# Side-chain changes in a minibinder against TusA

Target, sulfur carrier protein TusA from Colwellia psychrerythraea: MTTTIFQQTNHTLDAIGLRCPEPVMMVRMNIRKIASGETLLIKCDDPSTARDIPSFCRFMEHELLAKQTDTLPFLYVIKKN

Starting design, a 67-residue minibinder: QSRREEIIENIAMLLLVQRADRIDSGAKIAAAPSEEERRRLERGTRERMAAAREMMRELLRALRAAQ

The two are predicted to dock like this:
Amino acid sequence: MTTTIFQQTNHTLDAIGLRCPEPVMMVRMNIRKIASGETLLIKCDDPSTARDIPSFCRFMEHELLAKQTDTLPFLYVIKKN
Amino acid sequence: QSRREEIIENIAMLLLVQRADRIDSGAKIAAAPSEEERRRLERGTRERMAAAREMMRELLRALRAAQ
């Protein structure tokens, strides 16, 4: 079985049920606690995350490695730079 | 990174998100297909703005305390 990028992250954040601005603020708080080069998986269901998570990555100059928003829960993988 | 710098960065992020949310919500409200949908969108916007204002109050209190 091929392991996906969503199955090979250093950390996971469960933000299901949270709504703007909470999911991205929790991403911010979690990213501060991990090391440069490490990855964070975010699980969520707020449509605003499609706007907010890419904006966070640009603002903080982190990499958005992958996203899956076709089905719930939405998944994002961020690499801390 | 100091506690004050962390709080200032959180404030900056919250302001960015609030601004983006207002712009997006305003466009959706203007395009709402019915009065019922418009009222629903307006209520959601007010609720999210209230949550963000409370977060801002907490961050400002923390900033004053982190001299």

The site was mostly helical. Target V24, M25, F56 and F59 formed a hydrophobic patch, with basic target R28 and R32 on one flank and polar target R51, D52 and S55 on the other. Target C20 and P21 lay in an adjoining loop. Binder helix 1 ran across the patch, and helix 2 met the loop.

All structures and effects described here came from a structure prediction model, not from measurement, and may not reflect real binding. Each trial was made on the best design up to that point, called the parent sequence. Residues not marked as the target's belong to the binder.

## The basic flank and the hydrophobic patch

Trial 1 was E6A. For this variant, the interface was predicted to bind worse, and the change was dropped. E6, in helix 1, had rested against target R32 and formed a salt bridge with it. Alanine still touched the arginine but could not pair with its charge, which probably explained the loss.

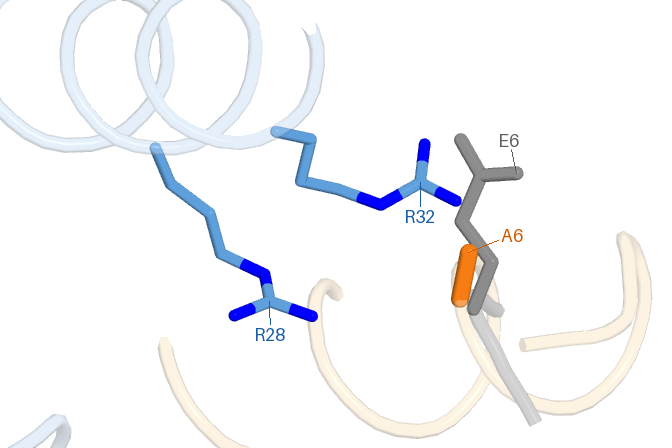
E6A beside target R28 and R32, with the old side chain in gray, the new one in orange and the target residues in blue. The close-ups each come from a single predicted structure, whose polar contacts are dashed; the description keeps to bonds found in a majority of the models.

Trial 2 combined L16H/M55Y. With these changes, the binder was predicted to grip the target far better, and it became the parent sequence. In helix 1, L16 had touched only target F59, whereas histidine also met target S55 and hydrogen-bonded to its backbone. In helix 2, tyrosine kept the methionine's contacts with target P21, E22 and M25. The added hydrogen bond or the broad aromatic face could have helped, but the trial did not separate them.

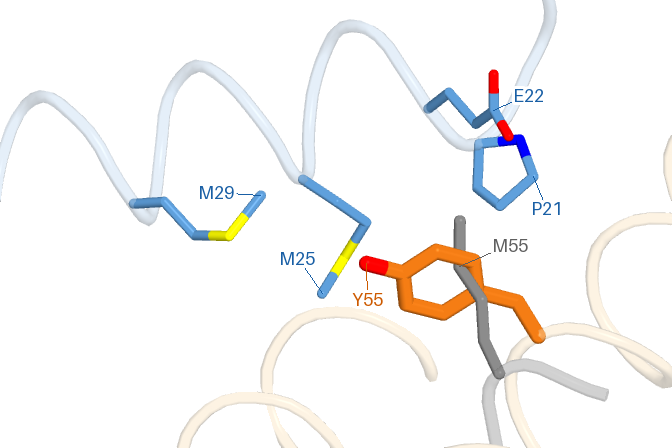
M55Y with target P21, E22, M25 and M29.

In trial 3, the M13L/Y55F variant was expected to show far weaker binding than the parent sequence and was set aside. In helix 1, leucine kept the methionine's contacts with target M25, R28, F56 and F59 but lost target V24. Phenylalanine, lacking the tyrosine hydroxyl, lost target P21, and H16 came away from target S55. This trial alone could not assign the loss to either change.

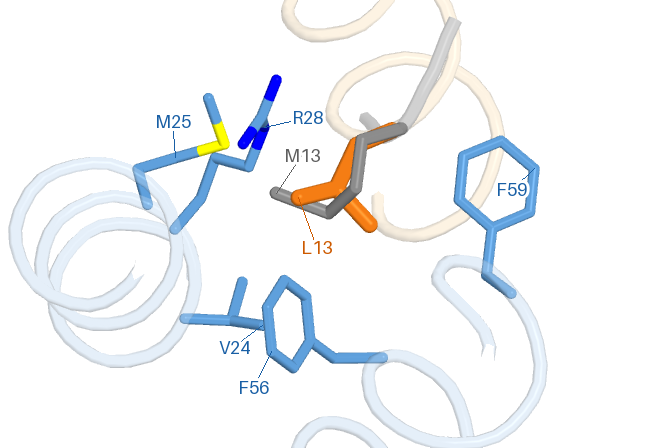
M13L among target V24, M25, R28, F56 and F59.

In trial 4, it seemed that H16F, when placed in the parent sequence, was highly unfavorable to predicted binding, so histidine stayed. The model could not place the binder reliably, leaving no new contacts to interpret. Phenylalanine is larger than histidine and cannot hydrogen-bond to the backbone of target S55, and either difference may have mattered.

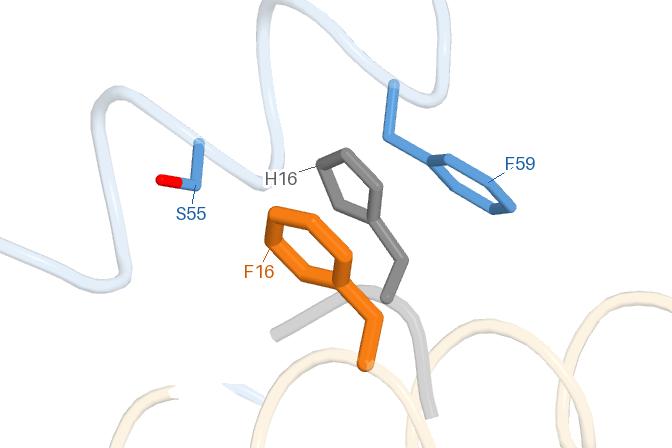
H16F near target S55 and F59.

## Helix 2 at the target loop

Trial 5 paired A51V/A52F. The modelled interface bound far worse, and neither change was kept. Both alanines had only grazed the target loop. V51 pressed against target P21 and E22, while F52 found no lasting partner. Contacts also shifted along helix 1, where N10 left target M25 for target R28, suggesting that the added bulk altered how the binder sat.

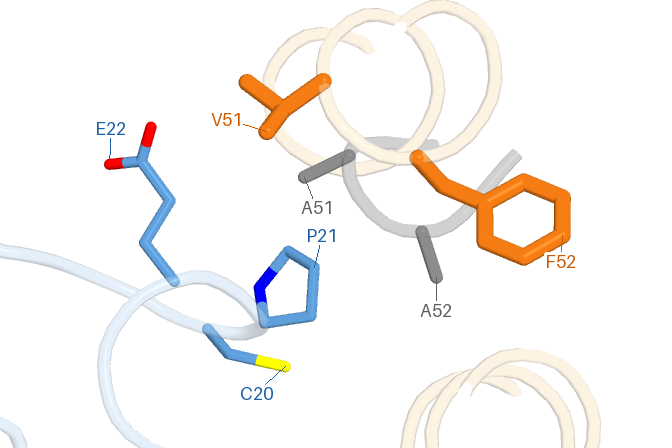
A51V/A52F beside target C20, P21 and E22.

With R48M in trial 6, the binder was predicted to grip the target far worse, and arginine was retained. R48 had lain against target C20, close to the like charge of target R51. Methionine removed that potential repulsion, yet the variant had no dependable binding position. The contacts did not explain why.

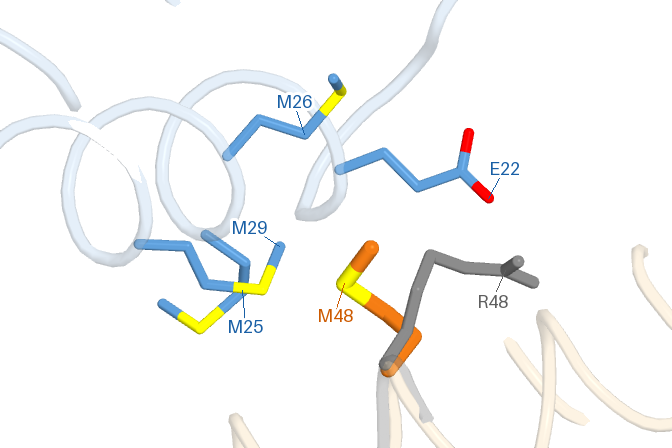
R48M with target E22, M25, M26 and M29, the old binder laid onto the new pose.

## Along helix 1

In trial 7, the N10D variant was expected to show stronger binding than the parent sequence, and replaced it. Aspartate preserved the asparagine's contact with target M25 and added salt bridges to target R28 and R32. The two side chains are nearly the same size, so the gain probably came from placing a negative charge beside the arginines.

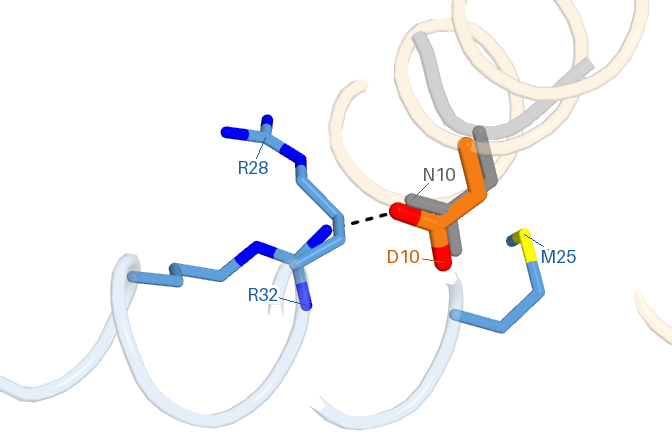
N10D with target M25, R28 and R32.

In trial 8, H16I appeared strongly unfavorable to computed binding and was discarded. Isoleucine still touched target F59 but gave up both the packing and the hydrogen bond at target S55. M13 also lost target V24 and M25. Together with H16F, this suggested that hydrophobic bulk could not replace histidine's polar ring at the rim of the patch.

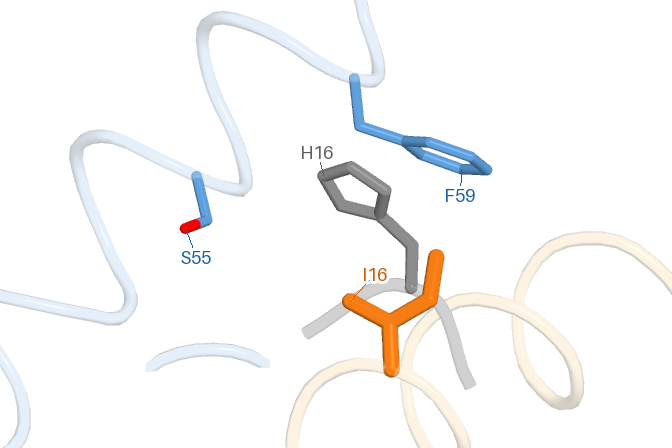
H16I next to target S55 and F59.

Trial 9 was D10I. The interface was predicted to bind far worse, and D10 stayed. No trustworthy arrangement of the complex emerged. Isoleucine could not form the aspartate's salt bridges to target R28 and R32, and a branched, nonpolar group was presumably a poor match for that charged flank.

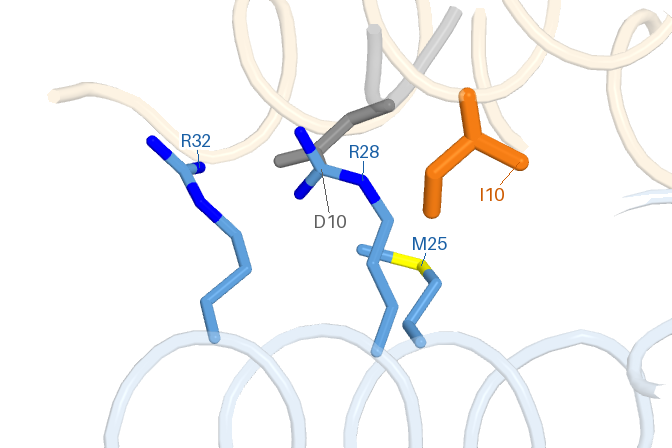
D10I near target M25, R28 and R32.

With V17I in trial 10, the modelled binder gripped the target about the same, so the parent sequence kept valine. Both side chains touched target V24 and D52. The extra carbon brought target S55 into reach, while L14 lost target M25. The position apparently had room for slightly more bulk without profiting from it.

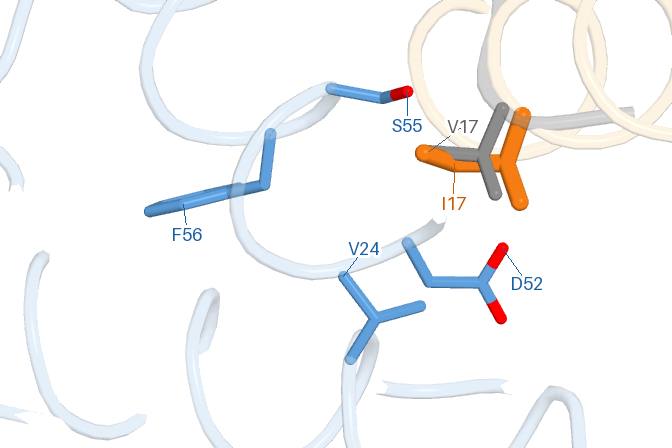
V17I among target V24, D52, S55 and F56.

## Around target P21

In trial 11, the Y55E variant was expected to bind far more weakly than the parent sequence and was dropped. Tyrosine had covered target P21 and M25, whereas glutamate made no consistent contact. D10 also lost its salt bridge to target R28. A carboxylate probably suited this nonpolar surface poorly, especially with acidic target E22 nearby.

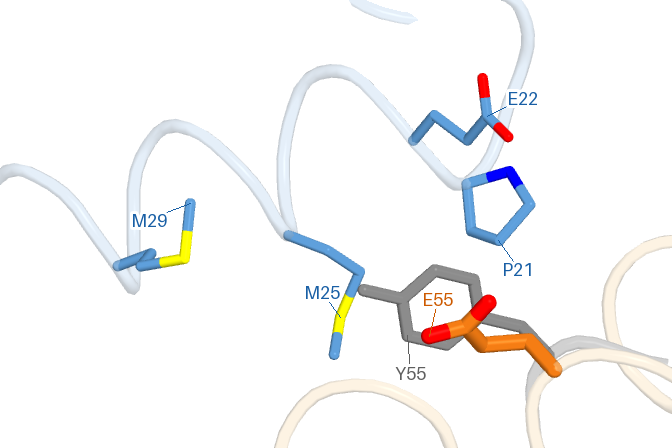
Y55E with target P21, E22, M25 and M29.

In trial 12, placing A51F in the parent sequence seemed very unfavorable to predicted binding, and it was not kept. The ring lay against target P21 and E22, where alanine had scarcely reached the loop. Meanwhile, D10 lost its salt bridge to target R32, and M13 lost target V24 and R28. The local packing may have come at the expense of helix 1's fit.

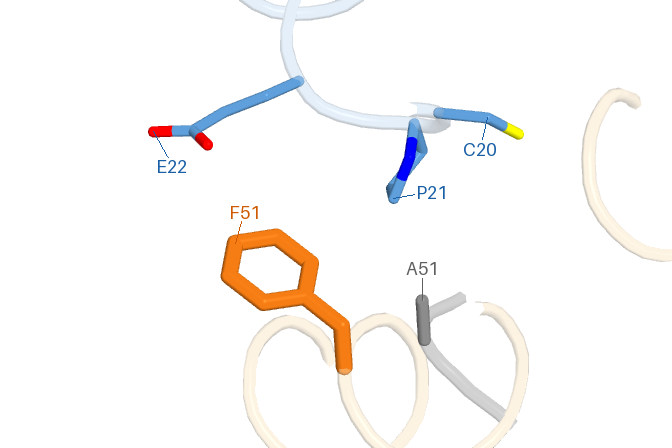
A51F beside target C20, P21 and E22.

## The polar flank and the neighboring patch

Trial 13 combined M13Y/D21W in helix 1. The computed interface bound far worse, and both changes were discarded. Y13 touched the same residues as methionine. W21 exchanged the aspartate's salt bridge to target R51 for contacts with target C20, P21 and D52, including a hydrogen bond to the last. H16 lost its hold on target S55. Crowding or the missing charge pair could have been responsible, but neither change was isolated.

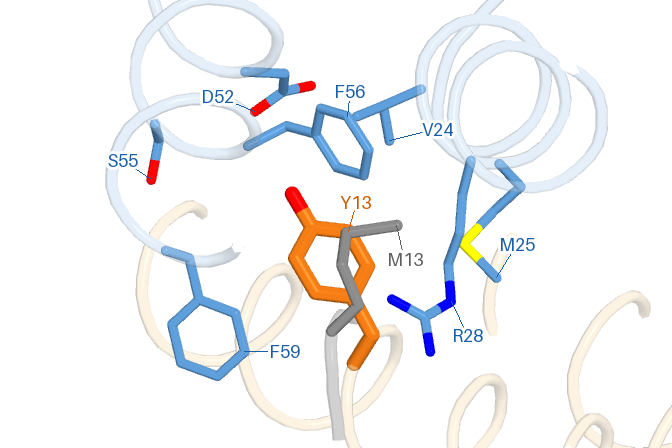
M13Y among target V24, M25, R28, F56 and F59.

With D24W in trial 14, the binder was predicted to grip the target much less well, so aspartate remained at this helix 1 position. Tryptophan spread over target P47, S48 and R51 but gave up the salt bridge to that arginine. D10 and M13 both lost target M25. The wider contact apparently could not make up for the lost charge pair and the disturbed packing.

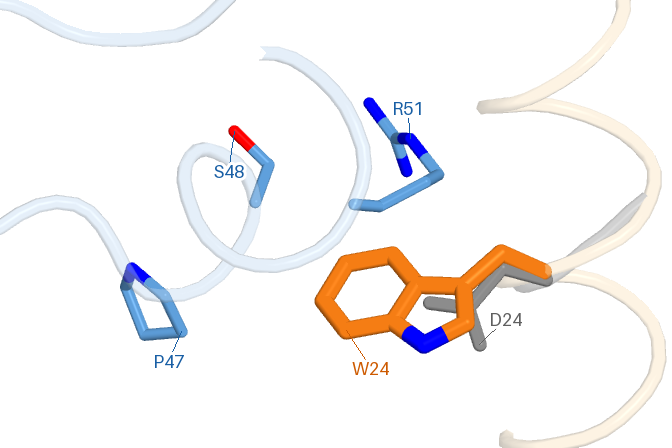
D24W with target P47, S48 and R51, the old binder laid onto the new pose.

## Where the patch meets the loop

In trial 15, the L14R variant was expected to show far weaker binding than the parent sequence and was rejected. L14, in helix 1, had nestled against target P21 and M25. With arginine, the model settled on no reliable placement. A long, charged side chain was probably hard to bury against those nonpolar residues.

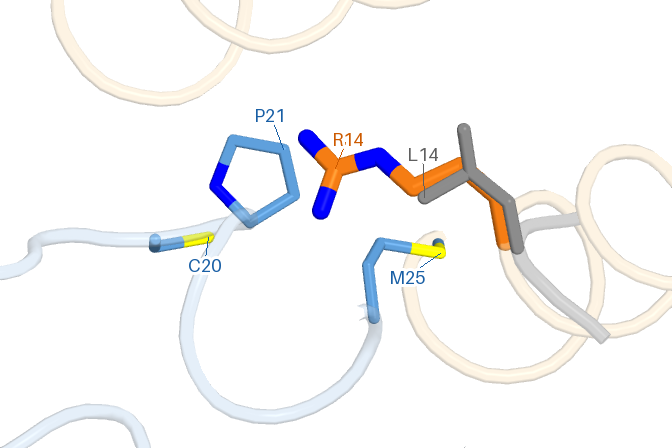
L14R near target C20, P21 and M25.

In trial 16, A51L looked highly unfavorable to modelled binding, and alanine stayed. Leucine only brushed target P21 and E22, so the local contacts explained little. Farther off, E9 lost its salt bridge to target R28, and D10 lost target M25. As with phenylalanine, a larger residue here seemed to unsettle helix 1.

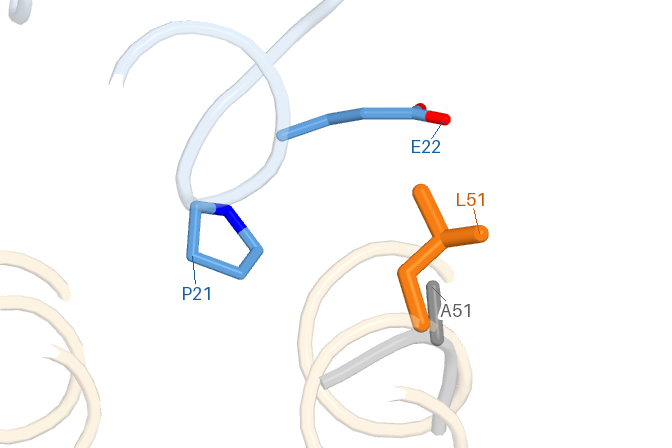
A51L with target P21 and E22, the old binder laid onto the new pose.

Trial 17 was M13L alone. For this variant, the interface was predicted to bind better, and it became the parent sequence. Leucine kept target M25, R28, F56 and F59 and lost target V24, so added contacts did not explain the gain. Its less flexible side chain may have been easier to fix against the patch. The result pointed to Y55F as the likelier liability in trial 3, although that variant also lacked N10D.

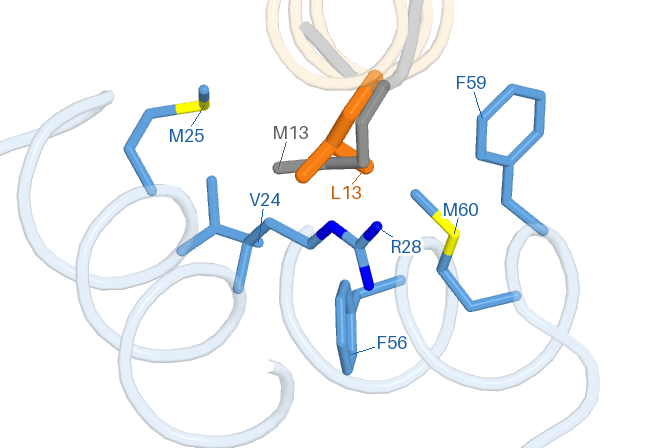
M13L among target V24, M25, R28, F56, F59 and M60.

With A51S in trial 18, the binder was predicted to grip the target about the same, and the change was not carried forward. Like alanine, serine just skimmed target C20 and P21, while E9 gained a salt bridge to target R32. Small size appeared to matter more than polarity at this position.

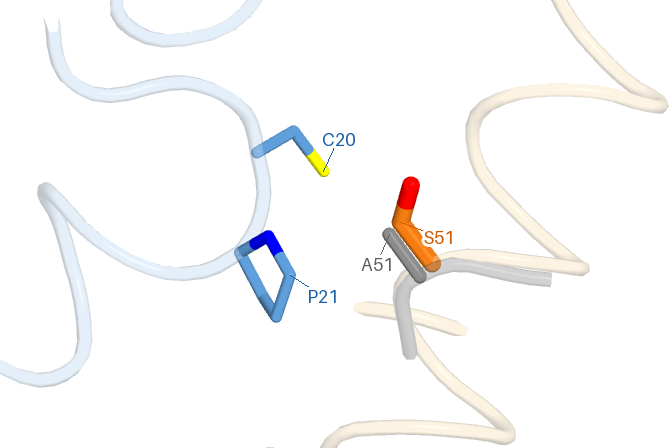
A51S beside target C20 and P21.

## The whole interface

The best design overall came from trial 17: QSRREEIIEDIALLLHVQRADRIDSGAKIAAAPSEEERRRLERGTRERMAAAREYMRELLRALRAAQ

It carried N10D/M13L/L16H/M55Y, had a confidently modelled interface and was predicted to bind far better than the starting design.

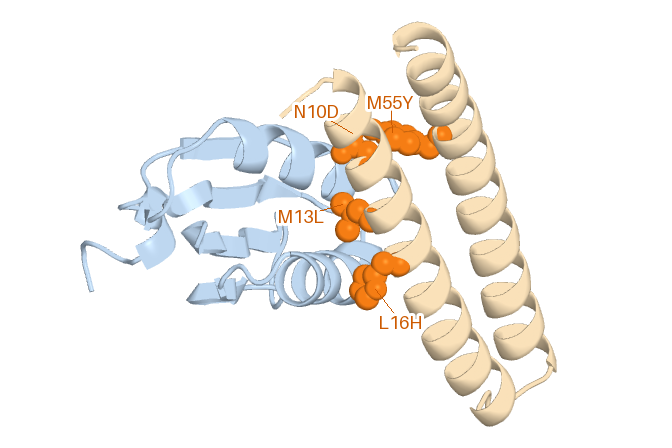
The whole final complex, with the target in pale blue, the binder in pale orange and the side chains that differ from the start as orange spheres.

The predictions favored a helix with a hydrophobic middle and acidic residues on either side. L13 covered target M25, F56 and F59, L14 met target P21, and valine or isoleucine at position 17 met target V24. E6, E9 and D10 faced target R28 and R32, while D21 and D24 paired with target R51. Beside target S55 and F59, histidine was preferred at position 16 over phenylalanine or isoleucine, although its hydrogen bond did not appear in the final model.

On helix 2, the predictions favored tyrosine at position 55 over the surface of target P21 and M25, arginine at position 48 beside target C20, and a small residue, alanine or serine, at position 51. They disfavored replacing the acids at positions 6, 10 and 24 with nonpolar residues, putting arginine at position 14 or glutamate at position 55, and adding bulk at position 51, even when the larger side chain touched more of the target.